Researcher: The target is an archaeal DUF3860 domain-containing protein, or possibly one domain of it. The site spans loops, strands and helices, and the binder is a nanobody, numbered sequentially along its chain.

Target: MRGTNSRWEYRRIVALIRGRVDKSSCNTRDIITYMRKEFGHETKPYELEKALVRCERIHRVGSVDLDGEEVTVWISEWDPEFKDNVLLG

Starting binder: EVQLVESGGGLVKPGGSLRLSCAASGFTVSTLSMAWFRQAPGKEREFVSAIRRDGSRMYADSVKGRFTISRDNAKNSLYLQMNSLRAEDTAVYYCAATEIESAVIRGPSRFDYWGQGTLVTVSS

Here is the predicted structure of the unmutated complex.
Amino acid sequence: MRGTNSRWEYRRIVALIRGRVDKSSCNTRDIITYMRKEFGHETKPYELEKALVRCERIHRVGSVDLDGEEVTVWISEWDPEFKDNVLLG
Amino acid sequence: EVQLVESGGGLVKPGGSLRLSCAASGFTVSTLSMAWFRQAPGKEREFVSAIRRDGSRMYADSVKGRFTISRDNAKNSLYLQMNSLRAEDTAVYYCAATEIESAVIRGPSRFDYWGQGTLVTVSS
């Protein structure tokens, strides 16, 4: 139950995050805000980025400057802009 | 009706600076994602920089650290501060806007509103 419960909850959270990025590209702060507002789930940036790196079809495509900080941007293979952003590098 | 009008282009020596302006009408600049593109003779229009509604900024690798995008609600304008200019920065610069809210937008086809462009020439 304990470890199994945590792993089942983790898979659910990952699926929600992946589903959000599938709709449109997100920076890490977008995803943190989404999870907090929609599900009341607090997500630490480091842990979130670790999960995103492992997500099926989700790719890092660079970063943006937000309030003087570099924030990673994530895109889904299903996004119409995927080819233009990942292949252009 | 949305309209975008660029200005501030001109001739500048390598290493110099120039500030481009884009006057917007028909919308408030903070309500759309806005971008600068450029097109050198014989080349495709390429992405330079964008600012999203939330204020996040994106830059092409070739201009990162040298160019700064900003906007001013009081003047309803978008700006591009260009420092450490190089010959390869020579191009017609275009202001563009989109209602799309994706975190990254680089494709010119994603932008519905365009200015007429302003010429920047970097030459000795």

Modeller: Every structure and every effect on binding here is a computed prediction, with nothing measured. Each variant is compared with the parent sequence, meaning the best design so far.

Researcher: The binder's I105, in CDR3, only grazes target E81. Is I105R a predicted gain, loss or wash?

Modeller: A large loss. The variant has no reliable pose, and the slight original contact doesn't explain why. Isoleucine may help shape the loop, and it stays.

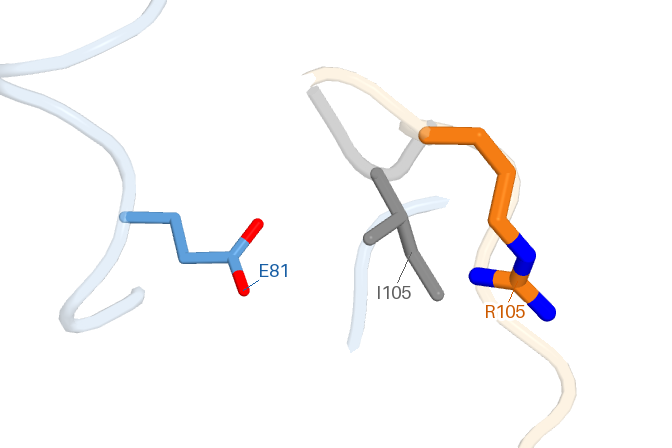
I105R near target E81, with the old side chain gray, the new one orange and target residues blue. Each close-up shows one of several predicted models, with close polar atoms joined by dashes; the discussion ignores those that don't recur across predictions.

Researcher: In CDR3, A103 makes backbone hydrogen bonds with target S25 and rests against S25 and C26. With A103P+I105L, would the binder be expected to hold on more firmly?

Modeller: No, far less firmly, and its placement is uncertain. Proline lacks a backbone NH and could disturb the pairing with S25, but its effect can't be separated from the leucine's.

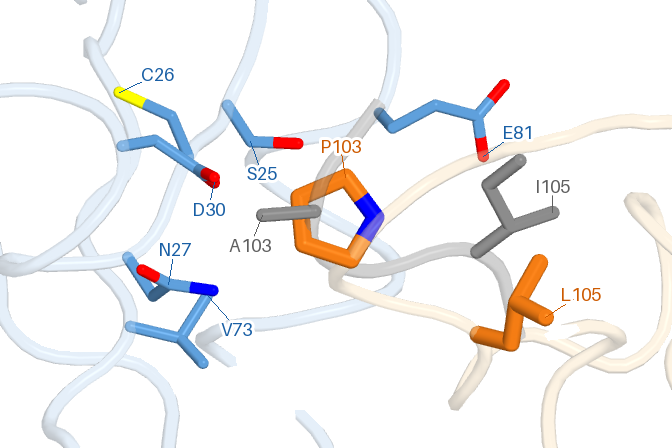
A103P+I105L with target S25, C26 and E81.

Researcher: R110, also in CDR3, lies against target E81 and forms a salt bridge with it. Is R110K predicted to bind more tightly than the parent sequence?

Modeller: No, binding is essentially unchanged. Lysine still touches E81 without the salt bridge, and binder V104 loses contact with target V73. That bridge seems dispensable in this setting, though the parent sequence keeps arginine.

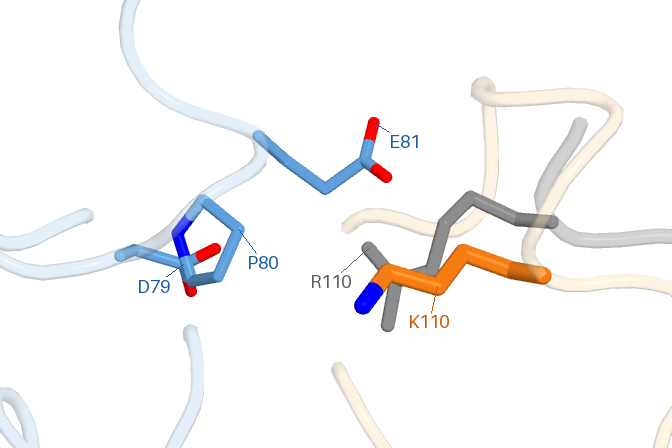
R110K beside target D79, P80 and E81.

Researcher: Is predicted binding preserved, improved or reduced when R110H replaces that same partner of target E81?

Modeller: Greatly reduced, with no dependable pose. Histidine is shorter and mostly neutral, so the contrast with lysine suggests that reach or positive charge matters beside this acidic loop.

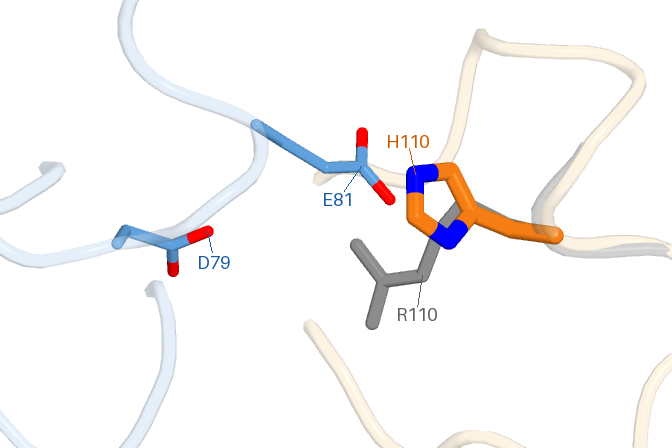
R110H laid onto the parent's pose, near target D79 and E81.

Researcher: G107 in CDR3 hardly contacts target E81. Claim: G107K is a better predicted binder. Agree or disagree?

Modeller: Agree, it binds better in the prediction and becomes the parent sequence. Lysine lies along target E81 and forms a salt bridge with D84 in a helix. It probably helps by bringing positive charge to an acidic patch where glycine offers no side chain.

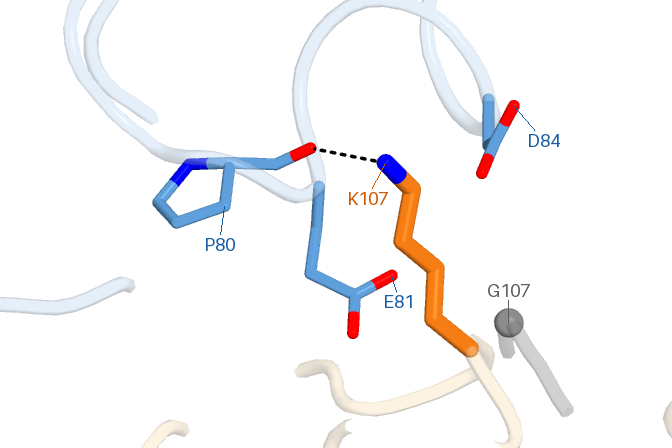
G107K with target P80, E81 and D84.

Researcher: Back to A103, with its backbone bonds to target S25 and its contacts with S25 and C26. Is A103Q a computed gain, loss or wash?

Modeller: A gain, carried forward alongside K107. Glutamine keeps the backbone bonds, touches target C26, V64 and V73, and hydrogen-bonds to N27. Binder M58 picks up contact with target V64, while binder V104 loses V73. The longer side chain likely fills space beside the valines while its amide finds a polar partner.

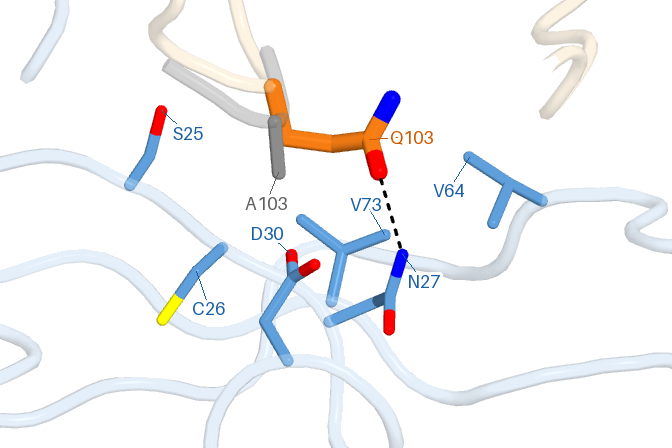
A103Q among target S25, C26, N27, V64 and V73.

Researcher: Next door, V104 makes a backbone hydrogen bond to target S25 and nestles against S25, I75 and E81. Would V104W be expected to grip more firmly?

Modeller: No, less firmly. Tryptophan keeps that bond, reaches target V61, G62, V73 and N85, and hydrogen-bonds to N85. However, binder R52 loses its salt bridge to target D30, and binder M58 and Q103 both leave target V64. The bulky ring seems to win local contacts by displacing the rest of the interface.

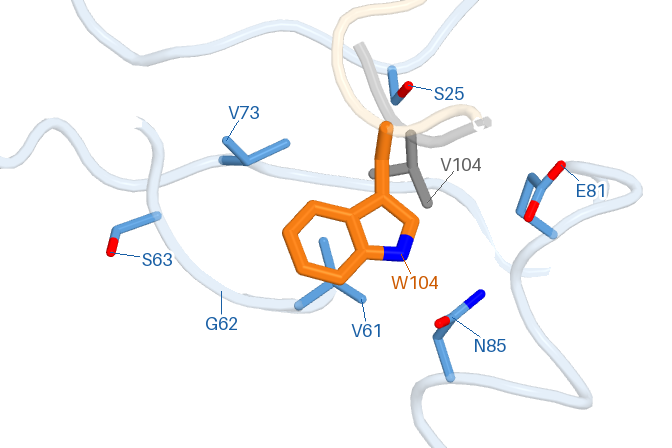
V104W with target S25, V61, G62, V73 and N85.

Researcher: In the current parent sequence, K107 touches target E81 and hydrogen-bonds to the backbone of P80. Does K107E bind more tightly in the prediction?

Modeller: No, much more weakly, and no trustworthy pose emerges. A carboxylate is probably repelled by target E81 and D84. That fits the order at this position: lysine, then glycine, then glutamate.

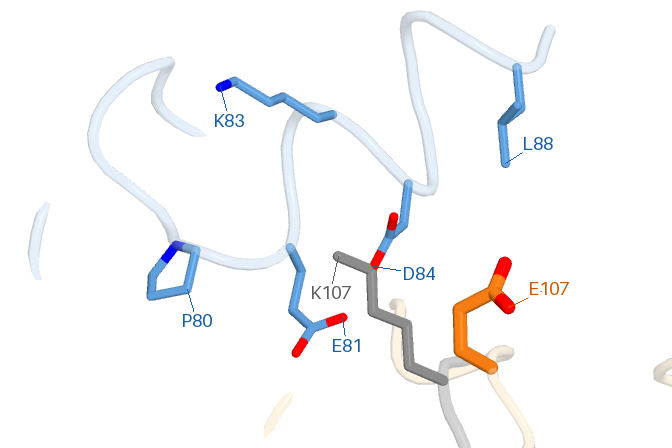
K107E near target P80, E81, K83 and D84.

Researcher: Q103 pairs with the backbone of target S25, bonds to N27, and contacts C26, V64 and V73. Following Q103K, is modelled binding preserved, improved or reduced?

Modeller: Sharply reduced, leaving the pose unresolved. Lysine has length, but it can't accept a hydrogen bond as the amide can, and its charge may be costly to bury beside the target's valines.

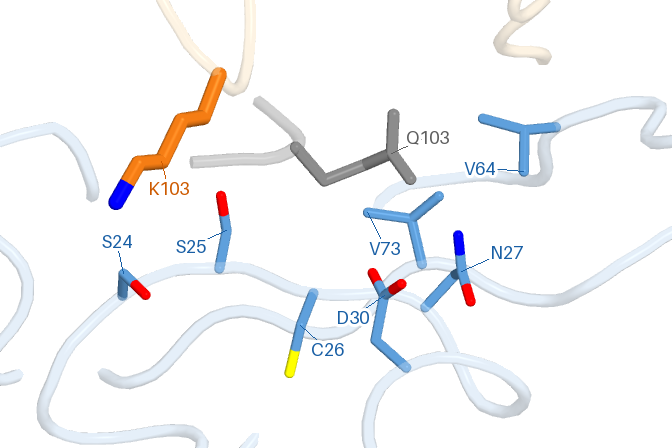
Q103K with target S25, C26, N27, V64 and V73.

Researcher: Over in CDR2, S56 sits against target V64 and L66. Claim: S56R improves predicted binding. Agree or disagree?

Modeller: Disagree; it comes out far worse and can't be placed with confidence. A large, charged side chain plausibly fits poorly where serine lies close to this hydrophobic part of the strand.

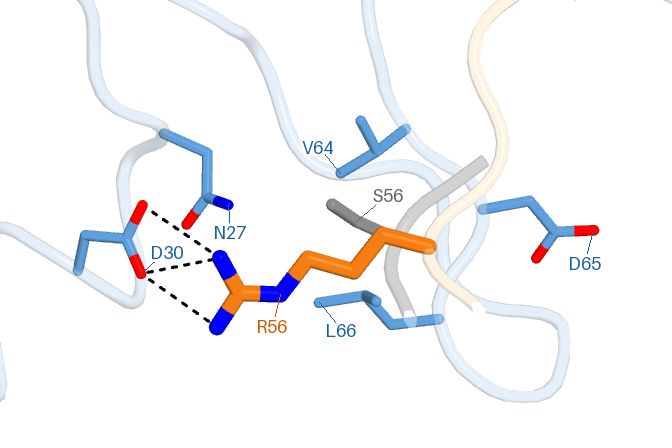
S56R beside target V64, D65 and L66.

Researcher: Its neighbour R57 forms a backbone-to-backbone hydrogen bond with target D65. A quick check on R57Y: predicted gain, loss or wash?

Modeller: A large loss. Tyrosine keeps the bond and even adds packing against D65, so the contacts don't explain the result. Removing a positive charge near that aspartate is one possible cause.

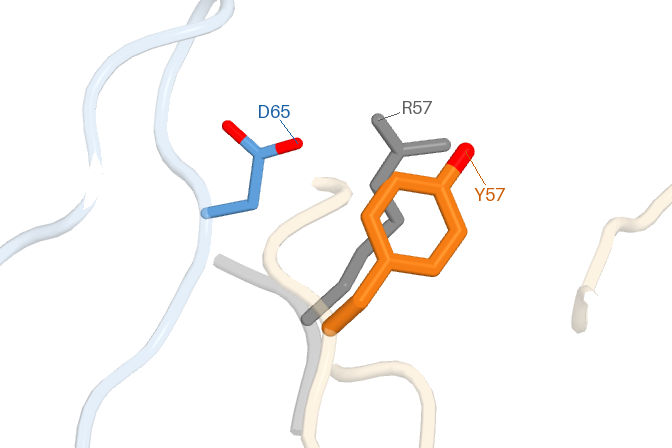
R57Y next to target D65.

Researcher: M58, also in CDR2, leans on target V64. With M58Q, would the modelled hold be firmer?

Modeller: No, less firm. Glutamine still touches V64, and binder Q103, V104 and I105 gain contacts with target N27, N85 and E81, respectively. But binder R52 loses its salt bridge to target D30, and Q103 its backbone bonds to target S25. A polar amide may suit the valine less well than methionine does, shifting how the binder sits.

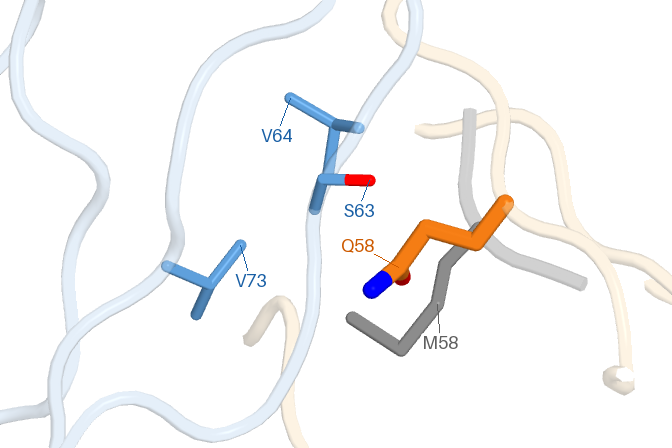
M58Q with target S63, V64 and V73.

Researcher: In CDR3, S102 only brushes target S24 and S25, and R106 only brushes target E81. Is S102H+R106K predicted to bind more tightly?

Modeller: No, far more weakly, without a settled pose. Such light contacts don't account for the drop, and neither mutation is tested alone, so either or both could be responsible.

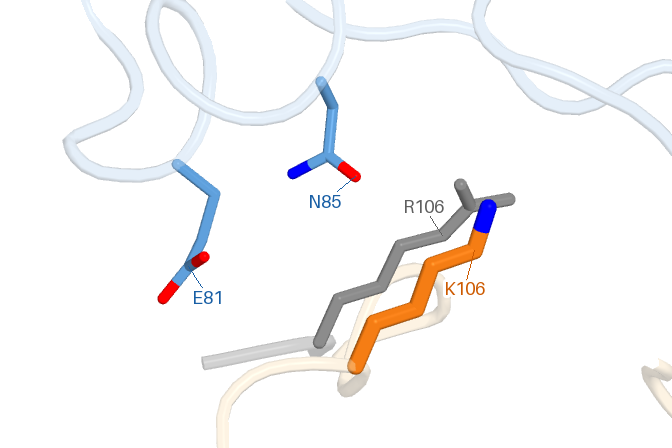
R106K, from S102H+R106K, near target E81 and N85.

Researcher: Q103G removes the side chain that meets target N27, V64 and V73. Is computed binding preserved, improved or reduced?

Modeller: Heavily reduced, and there is no clear bound arrangement. Besides giving up packing and the amide, glycine may loosen the stretch of backbone that pairs with target S25.

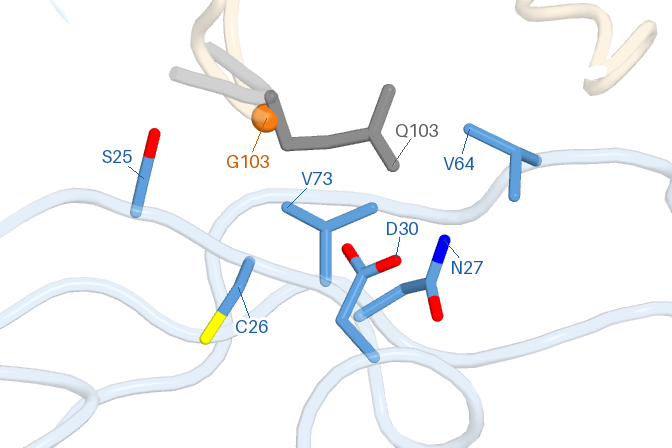
Q103G with target S25, N27, V64 and V73.

Researcher: R110 still forms its salt bridge with target E81. Claim: with K107 and Q103 in the parent sequence, R110K makes a better predicted binder. Agree or disagree?

Modeller: Disagree; here it is far worse. Lysine keeps the bridge, but binder Q103 and V104 each lose a backbone bond to target S25. Q103 also leaves target V64 and bonds to D30. A mutation that is neutral in the starting binder appears to shift CDR3 in this one, so tolerance can depend on the surrounding sequence.

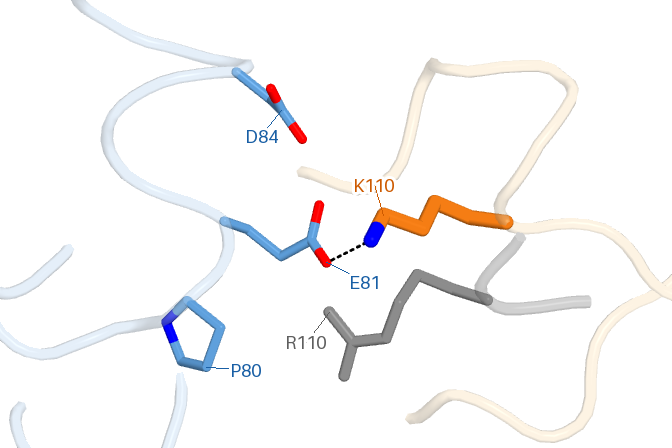
R110K near target P80, E81 and D84.

Researcher: S56T+R110K changes both the serine against target V64 and L66 and the arginine paired with E81. Predicted gain, loss or wash?

Modeller: A large loss, with no reliable placement. R110K alone already does badly in this parent sequence, so the result says little about threonine.

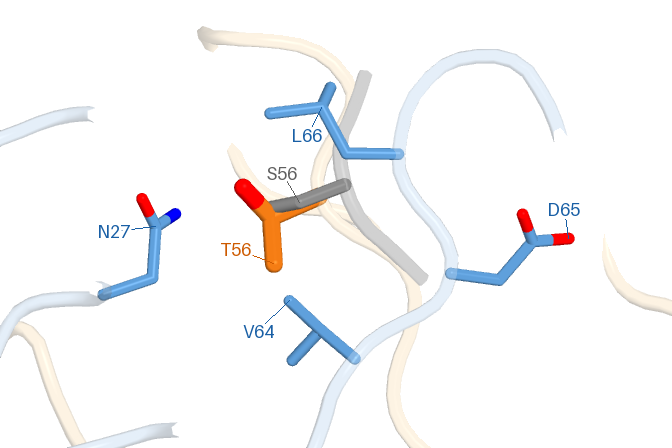
S56T, from S56T+R110K, laid onto the parent's pose beside target V64, D65 and L66.

Researcher: E101 in CDR3 has no steady target contact, while V104 bonds to target S25 and touches S25, I75 and E81. Would E101D+V104I be expected to hold on more firmly?

Modeller: Yes, more firmly, and both mutations enter the parent sequence. D101 makes a backbone hydrogen bond to target S24. I104 keeps valine's contacts and adds target V61, V73 and N85. Binder D54 and K107 gain hydrogen bonds to target N27 and E81, respectively, although binder R57 loses its bond to D65 and binder R52 comes near the like-charged target R20. Isoleucine may fill the hydrophobic patch without tryptophan's bulk, but neither mutation can take the credit alone.

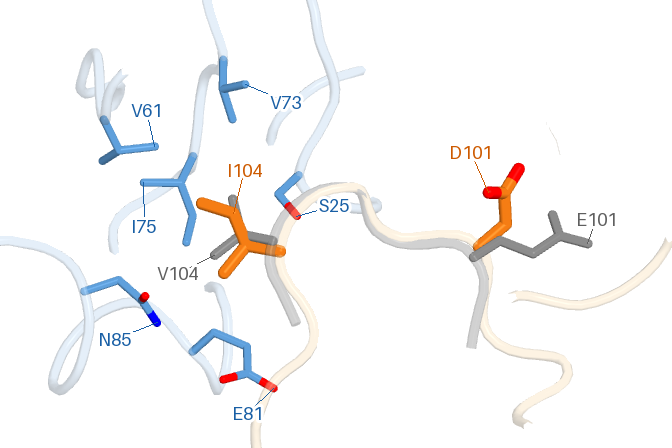
E101D+V104I with target S25, V61, V73, I75, E81 and N85.

Researcher: Q103 still bonds to target S25 and N27 and touches C26, V64 and V73. Does going back to alanine, Q103A, give tighter predicted binding?

Modeller: No, much weaker. Alanine keeps the backbone bonds and touches target S25, C26, N27 and V73, but lacks the N27 hydrogen bond and the V64 contact. Binder M58 also leaves V64, and binder I104 no longer rests on S25. Binder R57 regains its bond to target D65 and binder R110 bridges to target D79, apparently without compensating. This supports a role for glutamine's side chain beyond the backbone pairing.

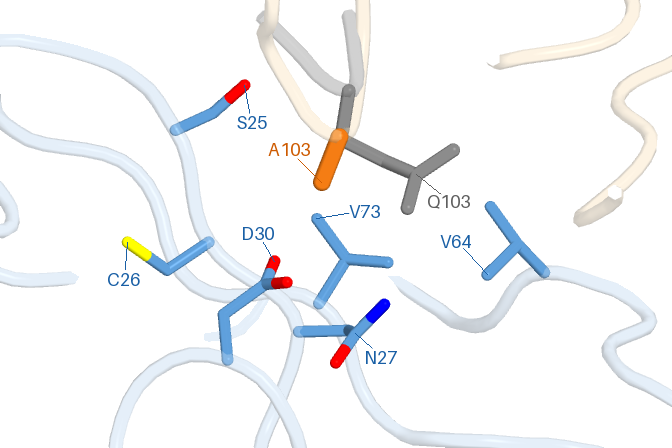
Q103A among target S25, C26, N27, V64 and V73.

Researcher: Which design comes out best overall?

Modeller: The one carrying E101D+A103Q+V104I+G107K. It is predicted to bind far better than the starting binder, and its interface is modelled with confidence.

Final binder: EVQLVESGGGLVKPGGSLRLSCAASGFTVSTLSMAWFRQAPGKEREFVSAIRRDGSRMYADSVKGRFTISRDNAKNSLYLQMNSLRAEDTAVYYCAATEIDSQIIRKPSRFDYWGQGTLVTVSS

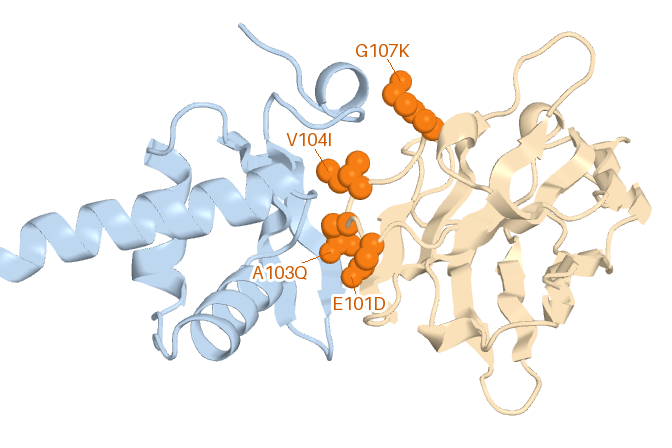
The whole final complex, with the target pale blue, the binder pale orange and the side chains of E101D+A103Q+V104I+G107K as orange spheres.

Researcher: So what does this target want from a binder?

Modeller: The predictions favor a CDR3 whose backbone bonds to the target's S24 and S25 loop. At binder position 103 they favor glutamine, which is neutral and long enough to reach target N27 and V64. At 104 they favor a medium-sized hydrophobic side chain against target V61, V73 and I75, with isoleucine supported only together with D101. The target's acidic E81 and D84 are best met by lysine at 107 and arginine at 110, while binder R106 bonds to E81 and N85.

In CDR2, they favor small S56 and nonpolar M58 against the target strand carrying V64 and L66, with binder R52 paired to target D30. Binder R57 and I105 are worth keeping despite their sparse contacts.

They disfavor glycine, alanine or lysine at 103, tryptophan at 104, negative charge at 107, arginine at 56, glutamine at 58, and histidine at 110, where lysine is also risky. Above all, they discourage adding local contacts at the expense of the backbone pairing with target S25 or the packing against V64.